Minibinder design review: bacterial tRNA dimethylallyltransferase

A helical tryptophan flanked by arginines is the landmark of this site on bacterial tRNA dimethylallyltransferase, an enzyme that modifies an adenosine next to the anticodon. The binder is a 74-residue miniprotein that meets the enzyme with three helices. All structures and binding outcomes here are computed predictions, and none comes from an assay.

Target sequence: MHFDLITILGPTASGKTKLAVSLANEINGEIISADSRQVYRNMDIGTGKDLNEYSIENKQIQYHLIDIANPGEEYNLFNFQNDFFKAYDKVISNNHRPILCGGTGLYIDCILDNYDLIDVPINISLRKLFEEKSNEELVNLLNTLKEVHNTTDTIDRERIVRAIEISVFKKENPNKKNNYPKLKSIIFGINCNRELIKKQINLRLINRLNNGMIEEVDCLLKDGVDSKSLIKYGLEYKFITMYLLNQISKEAMTDNLYTSICDFAKRQMTWFRRMEKNNHKIIWLDYHLSLEDKINKINEYLKF

Starting binder: NPKIRKLIRYTYELIAEFDLDDSQESALYSIIYNLEVADGKDVSDGFIKFYLRPFNDFASFLKGDRVDYEDEIF

Co-folded model of the target and the binder:
């Protein structure tokens, strides 16, 4: 059976990267990361990049879509889709096997379901015209541009402005579509007991807190990264920033972070289970299988 | 198309309810854009379901609950 892509997915702390690297080493693969936070340079410990894992048996396994944006820059789903296909084409041109590996279900489904994404640019001229208008005036303008009444008219000014920009862009570009191909992928997932994942999260959190994670966030702030951007990235960057700004105690930071990472891992698994309901076939690998046994099982499917 | 209008409304409600990251925001506004382009056209239920699927995934993820709006739409 022919596949354009191999996908390896799993929640945080599941060991998916080590599996992907070991597979890549065996089949001459390259790894394309599906992680919405590892795209950012200098966000290393808190995102769990663990870049040393990409070196195996005296060989550097090539990875893509890690360290490709600066902290504070916008990196949206349109950027990811574009960058994925550039990386995919590069992997194919090297005669290597592309391996999509990550925990960001949105990114994975964007590729597997071939989302029709629209990149609507910031319209500086429109925004300048809007500087003089009240929110009520902008809501009225939005309602005249749209054929559908929106019951969320009380959303904040930035979202009203954005909705107007999109409506104007739609009228100016009614047939815009992307041309990305739909890829046939075989999908493997690491199946983890929830109590085991909680234990792994706790151990990793303690280790990272003791080994420079707070200092990493402090350096980002001192290098001029906006604290609102760091809080928006969530999890480690949110709670450590709040601690460094004296908004919460160190104990509250640690407790909130543990709980939030556990909830995040649960939500990752919820997304993956919905992928199965949406007709994606996921071949689940038991977390407790040895790395060799996981690879052997993957190879049984790839032979066909 | 009343099915498209319902899905657009639900998508705006989701955007208003949560603090979204850049990728979530671009995905939800892309859903709205494509549905608004289609709202004057004769489109299949399959077209609408193509956008309902990522919407349901978003709603389930953001709410922390399993949700499915298919019966609300269809």
């Amino acid at each position: 059976m022919h596949f354009d892509l191999i996908t390896i997915l799993g929640p945080t702390a599941s060991g998916k990267t080590k599996l992907a690297v070991s597979l890549a080493n065996e089949i001459n693969g390259e790894i394309i990361s599906a992680d919405s936070r590892q795209v950012y340079r200098n966000m290393d410990i808190g995102t769990g990049k663990d870049l040393n894992e990409y070196s195996i048996e005296n060989k550097q396994i090539q990875y893509h879509l890690i360290d490709i944006a600066n902290p504070g820059e916008e990196y949206n789903l349109f950027n990811f889709q574009n960058d994925f296909f550039k990386a995919y084409d590069k992997v194919i041109s090297n005669n290597h096997r592309p391996i999509l590996c990550g925990g960001t279900g949105l990114y994975i489904d964007c590729i597997l379901d071939n989302y029709d994404l629209i990149d609507v640019p910031i319209n500086i001229s429109l925004r300048k015209l809007f500087e003089e208008k009240s929110n009520e005036e902008l809501v009225n303008l939005l309602n005249t541009l749209k054929e559908v009444h929106n019951t969320t008219d009380t959303i904040d000014r930035e979202r009203i402005v954005r909705a107007i920009e999109i409506s104007v862009f739609k009228k100016e570009n009614p047939n815009k579509k992307n041309n990305y191909p739909k890829l046939k992928s075989i999908i493997f997932g690491i199946n983890c007991n929830r109590e085991l994942i909680k234990k792994q999260i706790n151990l990793r959190l303690i280790n990272r807190l003791n080994n420079g994670m707070i200092e990493e966030v402090d350096c980002l702030l001192k290098d001029g990264v906006d604290s609102k951007s760091l809080i928006k990235y969530g999890l480690e960057y949110k709670f450590i920033t709040m601690y460094l700004l004296n908004q919460i105690s160190k104990e509250a930071m640690t407790d909130n972070l543990y709980t939030s990472i556990c909830d995040f891992a649960k939500r990752q698994m919820t997304w993956f289970r919905r992928m199965e309901k949406n007709n994606h076939k996921i071949i689940w690998l038991d977390y407790h299988l040895s790395l060799e046994d996981k690879i052997n099982k993957i190879n049984e499917y790839l032979k066909f | 198309n009343p099915k498209i209008r319902k899905l657009i409304r639900y998508t705006y409600e989701l955007i208003a309810e949560f603090d979204l990251d850049d990728s979530q925001e671009s995905a939800l506004y892309s859903i709205i854009y494509n549905l608004e382009v289609a709202d004057g056209k004769d489109v299949s239920d399959g077209f609408i379901k193509f956008y309902l699927r990522p919407f349901n995934d978003f709603a389930s993820f953001l709410k922390g609950d399993r949700v499915d709006y298919e019966d609300e739409i269809f």

Each round makes one or more swaps in the baseline, the best binder up to that point.

Round 1. The swap P54→Q replaces a proline in binder helix 3 that only grazes target Y115. Against the target, this variant is predicted to perform far better than the baseline. Q54 now rests against Y115 and binder S60 reaches target R274, although binder S23 and S26 lose hydrogen bonds to the target backbone. Glutamine probably helps both by reaching the aromatic ring and by supplying the backbone NH that a helix needs and proline lacks. The swap is carried forward.

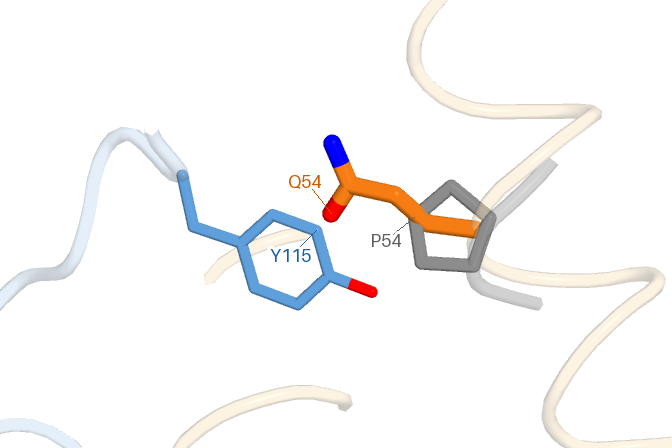
P54→Q beside target Y115, with the old side chain in gray, the new one in orange and target residues in blue. The close-ups each come from a single predicted structure, whose polar contacts are dashed; a bond that most other predictions lack is treated as absent in the text.

Round 2. F61→Y adds a hydroxyl to a helix 3 ring that lies against target R267 and W271. With the tyrosine in place, binding is expected to decrease relative to the baseline. Y61 keeps W271 but no longer packs against R267, which suggests that accommodating the hydroxyl unseats the ring. F61 stays.

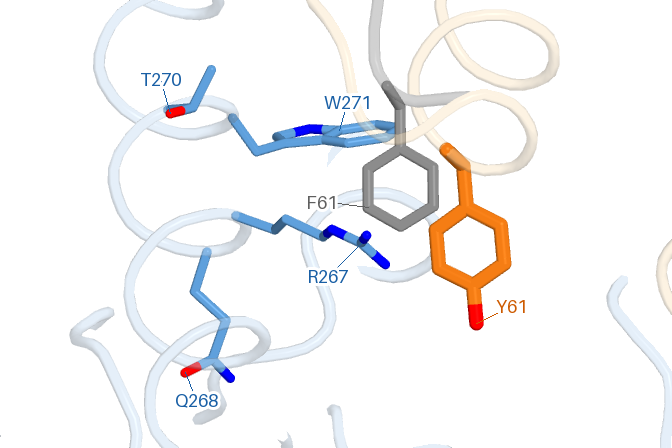
F61→Y with target R267, Q268, T270 and W271.

Round 3. D22→P acts near the start of binder helix 2, where the aspartate touches target E74 and N76 and forms a salt bridge with target K232. With this swap, predicted binding improves. P22 keeps the packing against E74 and N76 and gives up the salt bridge. Relief of the repulsion from E74 likely outweighs that loss, and proline is generally comfortable in the first turn of a helix. P22 joins the baseline.

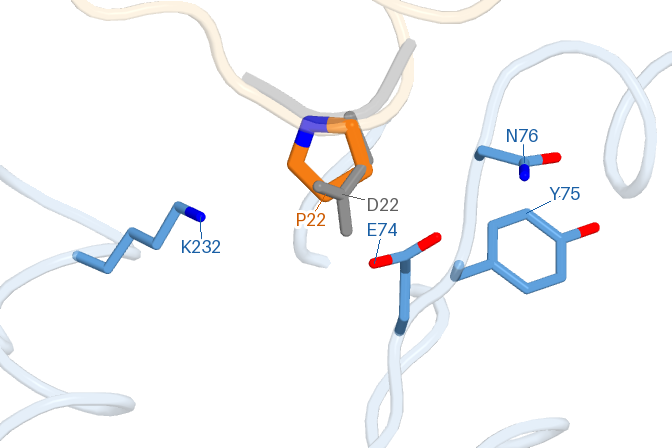
D22→P with target E74, Y75, N76 and K232.

Round 4. A27→I + E36→A alters two positions in binder helix 2. A27 lightly touches target L77, L106 and L117, while E36 forms salt bridges with target K146 and K170. The computed outcome for binding is a large decline. I27 presses against L77, A36 loses the salt bridges, and binder P22 and S26 lose their packing against target N76. Crowding at position 27 and lost charge pairing at 36 are both plausible causes. Neither swap is kept.

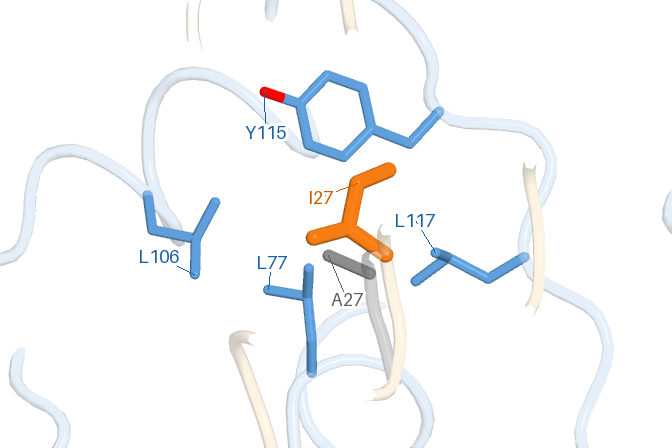
A27→I with target L77, L106, Y115 and L117.

Round 5. F61→R puts a flexible, charged side chain in place of the binder ring that contacts target R267 and W271. The variant is predicted to perform far worse than the baseline. Its modelled placement is too uncertain for new contacts to be described. Repulsion from the target's nearby arginines is a reasonable guess, and together with the tyrosine result it suggests a preference for a nonpolar ring. The baseline keeps F61.

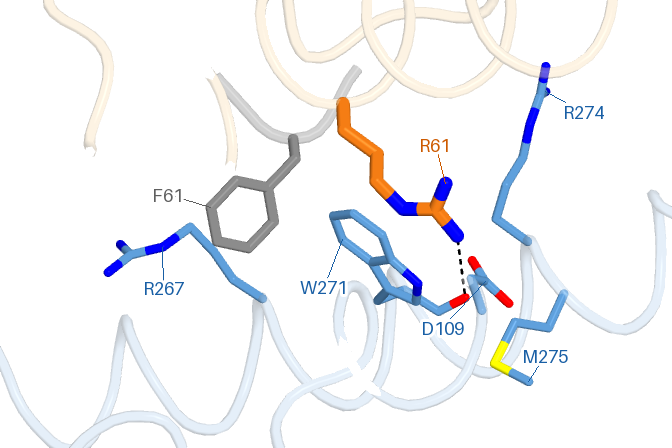
F61→R with target D109, R267, W271 and R274.

Round 6. A16→D introduces an acid in binder helix 1, where alanine sits against target I155. Once this swap is made, binding is expected to stay about level with the baseline. D16 keeps I155, adds target T151 and T152, and forms a salt bridge with target R159. The cost of stripping water from the carboxylate, or aspartate's poorer fit to a helix, may cancel these gains. A16 is retained.

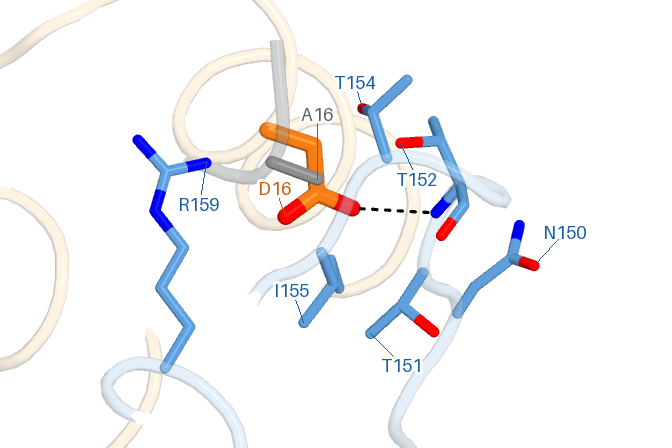
A16→D with target T151, T152, I155 and R159.

Round 7. Y29→L + N34→M changes binder helix 2, where Y29 lies against target R162 and I166, and N34 touches target D116 and hydrogen-bonds to its backbone. With this pair, modelled binding weakens sharply. L29 keeps only I166, and M34 still touches D116 but without the hydrogen bond. The loss of the broad ring, the amide or both could be responsible. The pair is dropped.

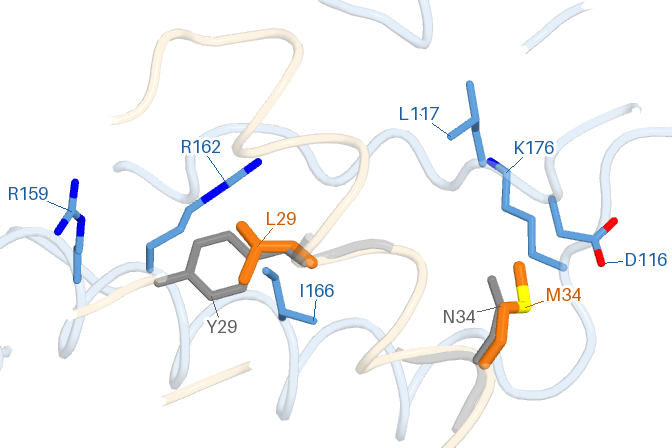
Y29→L + N34→M with target D116, L117, R162 and I166.

Round 8. L20→A shortens a binder loop residue that has only glancing contact with target R159 and K232. The predicted outcome is a steep decline in binding. A20 still grazes R159, but binder P22 loses target E74 and N76, and binder S23 loses its hydrogen bond to the backbone of target L77. The leucine's own contacts do not explain so large an effect; it may instead hold the start of helix 2 in position. L20 stays.

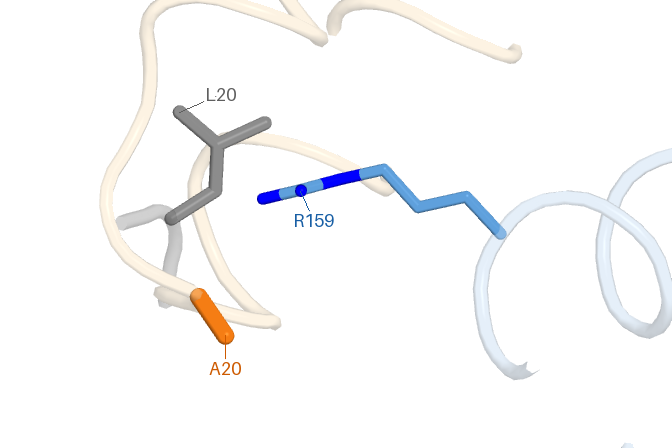
L20→A near target R159, with the old binder laid onto the new pose.

Round 9. P22→K + S30→V again concerns binder helix 2. P22 contacts target E74 and N76, while S30 touches target L117 and hydrogen-bonds to the backbone of target I118. Against the target, the variant is computed to perform far worse than the baseline. The binder shifts, leaving K22 only brushing E74, N76 and F78 of the target, and V30 against I118 without a hydrogen bond. Binder S23 also loses its bond to target Y107. Either swap could have displaced the helix, and neither is kept.

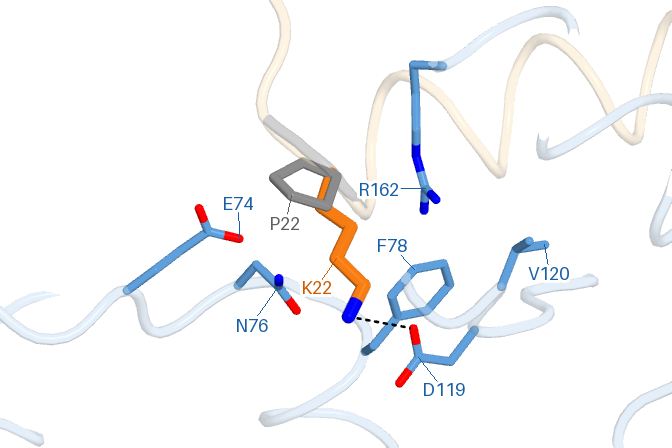
P22→K with target E74, N76 and F78, the old binder laid onto the new pose.

Round 10. N34→Q lengthens the binder amide that touches target D116 and bonds to its backbone. With glutamine there, binding is expected to remain about level with the baseline. Q34 preserves the packing and the hydrogen bond, so either amide appears able to do this job. Elsewhere, binder R53 gains a salt bridge to target D113 and binder A16 loses target I155. The baseline keeps N34.

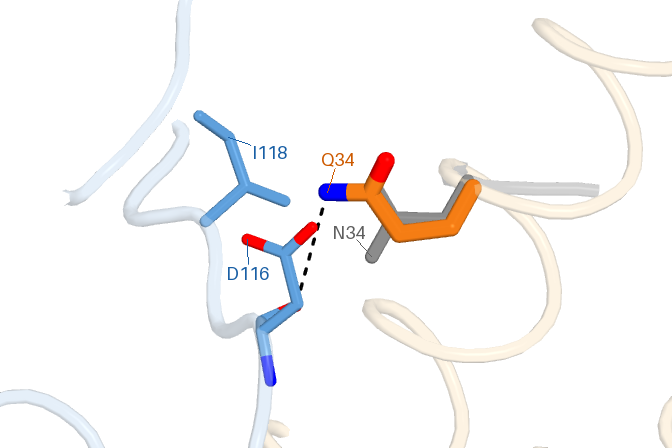
N34→Q with target D116 and I118.

Round 11. E36→I exchanges the binder glutamate paired with target K146 and K170 for a branched hydrocarbon. With this swap, predicted binding weakens. I36 touches target E147 instead, and the salt bridges are gone. Since position 36 changes alone here, this is the clearest sign that an acid suits the two lysines. E36 stays.

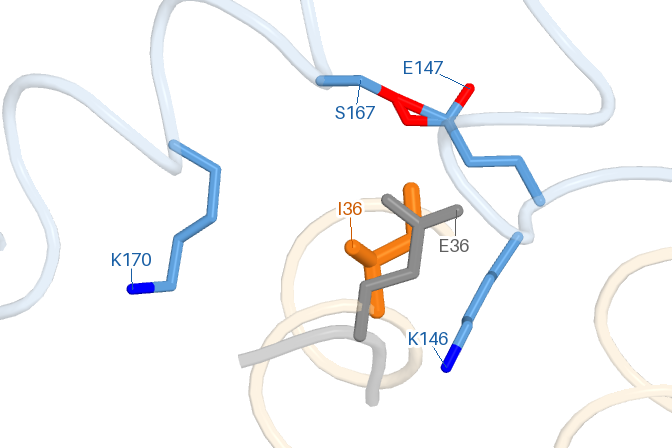
E36→I with target K146, E147, S167 and K170.

Round 12. S30→F + E36→L replaces the binder serine bonded to the backbone of target I118 and the glutamate paired with target K146 and K170. The modelled outcome for binding is a large decline. F30 spreads over target Y115, D116 and L117, but the bond to I118 disappears and binder N34 loses its hold on D116. L36 packs against K170 and bonds to it through its own backbone, with no salt bridge. Extra packing seems a poor trade for the lost polar contacts, though the two swaps cannot be separated. Both are dropped.

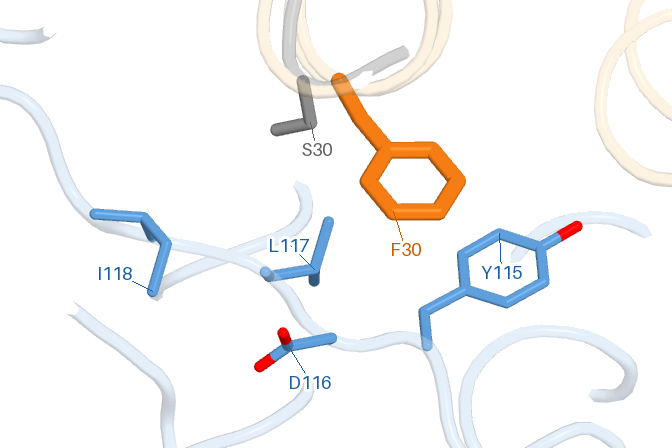
S30→F with target Y115, D116, L117 and I118.

Round 13. D57→S falls in binder helix 3. On the target, the aspartate touches W271, hydrogen-bonds to N278, forms a salt bridge with R274 and lies close to D109. The variant is predicted to perform far better than the baseline. S57 keeps the contacts with W271 and N278, while R274 now meets binder N56 and pairs with binder D68. The likely benefit is the removal of a negative charge beside D109, with another acid taking over the arginine. S57 is carried forward, in a pose that brings binder R66 close to target R273.

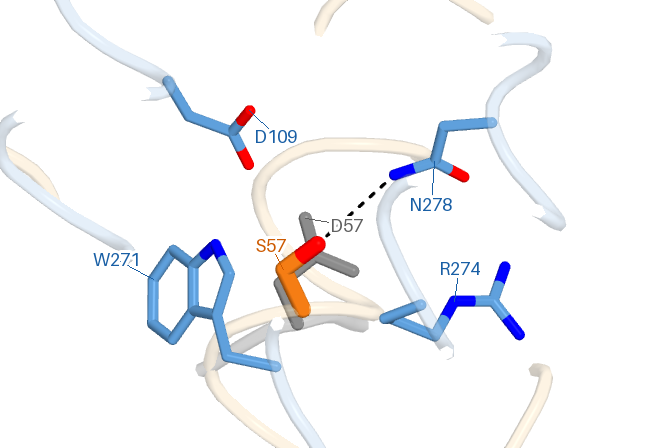
D57→S with target D109, W271, R274 and N278.

Round 14. Y12→I + S30→W spans binder helices 1 and 2. Y12 hydrogen-bonds to target K146 and also touches target T151 and I155, while S30 contacts target L117 and the I118 backbone. Once both swaps are made, binding is expected to decrease relative to the baseline. I12 scarcely reaches I155. W30 covers target Y115, D116 and L117 and bonds to the D116 backbone, but the bond to I118 is lost, as is that from binder N34 to D116. Lost reach at position 12 or bulk at 30 could account for the decline. The baseline is unchanged.

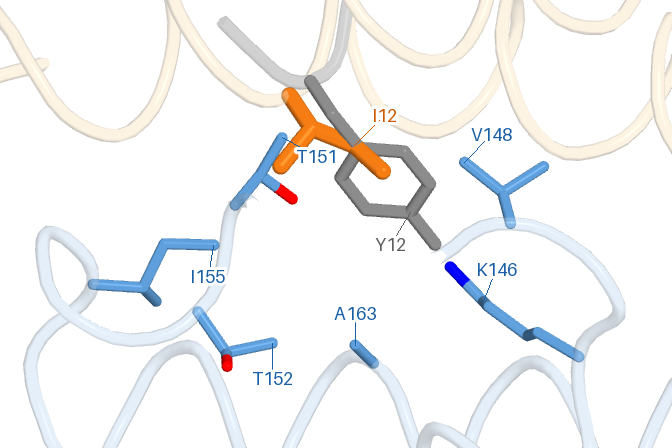
Y12→I with target K146, T151, T152 and I155.

Round 15. F58→I + R66→D changes a helix 3 ring that rests on target L106 and W271, and a binder loop arginine near target R273. With the two swaps, computed binding improves. I58 keeps the same partners, D66 forms salt bridges with target R274 and K277, and binder F61 gains contact with target F264. Turning repulsion into attraction is a plausible reason, but a better fit at position 58 may also contribute. Both swaps enter the baseline.

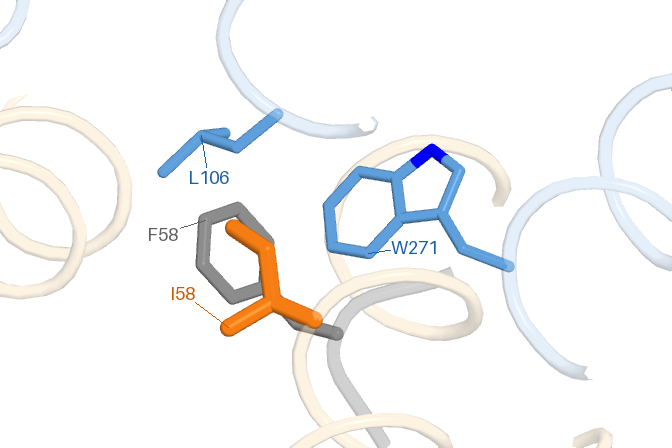
F58→I with target L106 and W271.

Round 16. R5→Q + Y12→F alters binder helix 1. R5 touches target V148, and Y12 hydrogen-bonds to target K146 while lying against target T152, I155 and A163. The predicted outcome for binding is essentially no change. Q5 only skims V148, F12 packs against K146 without the hydrogen bond, and binder Y29 picks up A163. The arginine and the hydroxyl appear dispensable, unless the effects offset each other. The pair is not adopted.

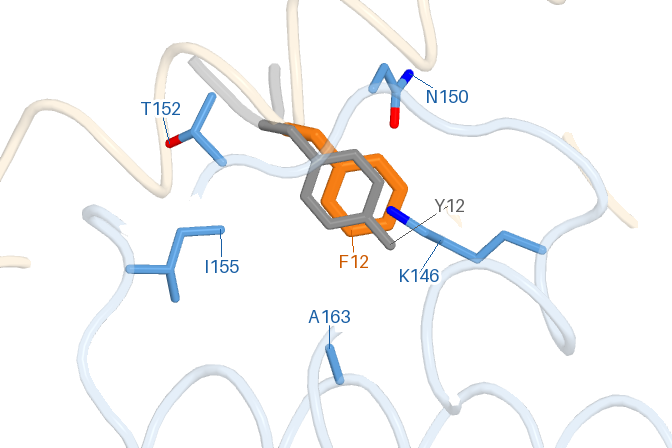
Y12→F with target K146, T152, I155 and A163.

The best design overall is the round 15 variant, which carries D22→P + P54→Q + D57→S + F58→I + R66→D. It is predicted to bind far better than the starting binder, and its interface is modelled with confidence.

Final binder: NPKIRKLIRYTYELIAEFDLDPSQESALYSIIYNLEVADGKDVSDGFIKFYLRQFNSIASFLKGDDVDYEDEIF

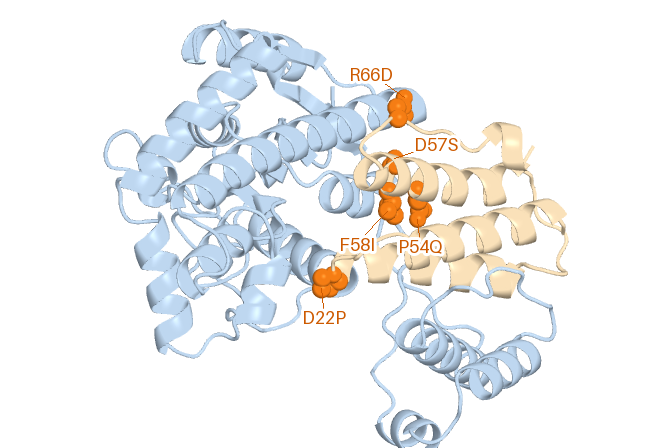
The final complex, with the target in pale blue, the binder in pale orange and the side chains that differ from the start as orange spheres.

Around target W271, the predictions favor nonpolar packing bordered by carefully placed polar groups. On the binder, that means phenylalanine at 61 over tyrosine or arginine, a hydrophobic residue such as isoleucine at 58, and glutamine over proline at 54, against target Y115. Position 57 does better as a small neutral serine than as an acid close to target D109. Negative charge appears better placed in the binder loop at 66 and 68, facing the basic patch of target R274 and K277.

Along binder helix 2, the predictions favor proline over aspartate at 22 beside target E74, an amide at 34 for the backbone of target D116, and glutamate at 36 for target K146 and K170. Leucine at 20, in the preceding loop, is worth keeping despite its slight contact. Binder A27, Y29 and S30 are also the safer choices, although they were changed only in paired swaps. Helix 1 looks more tolerant, with tentative support for an aromatic ring at 12. The things to avoid are like charges facing each other, proline within helix 3, and hydrophobic replacements that cost helix 2 its salt bridges or its hydrogen bonds to the target backbone.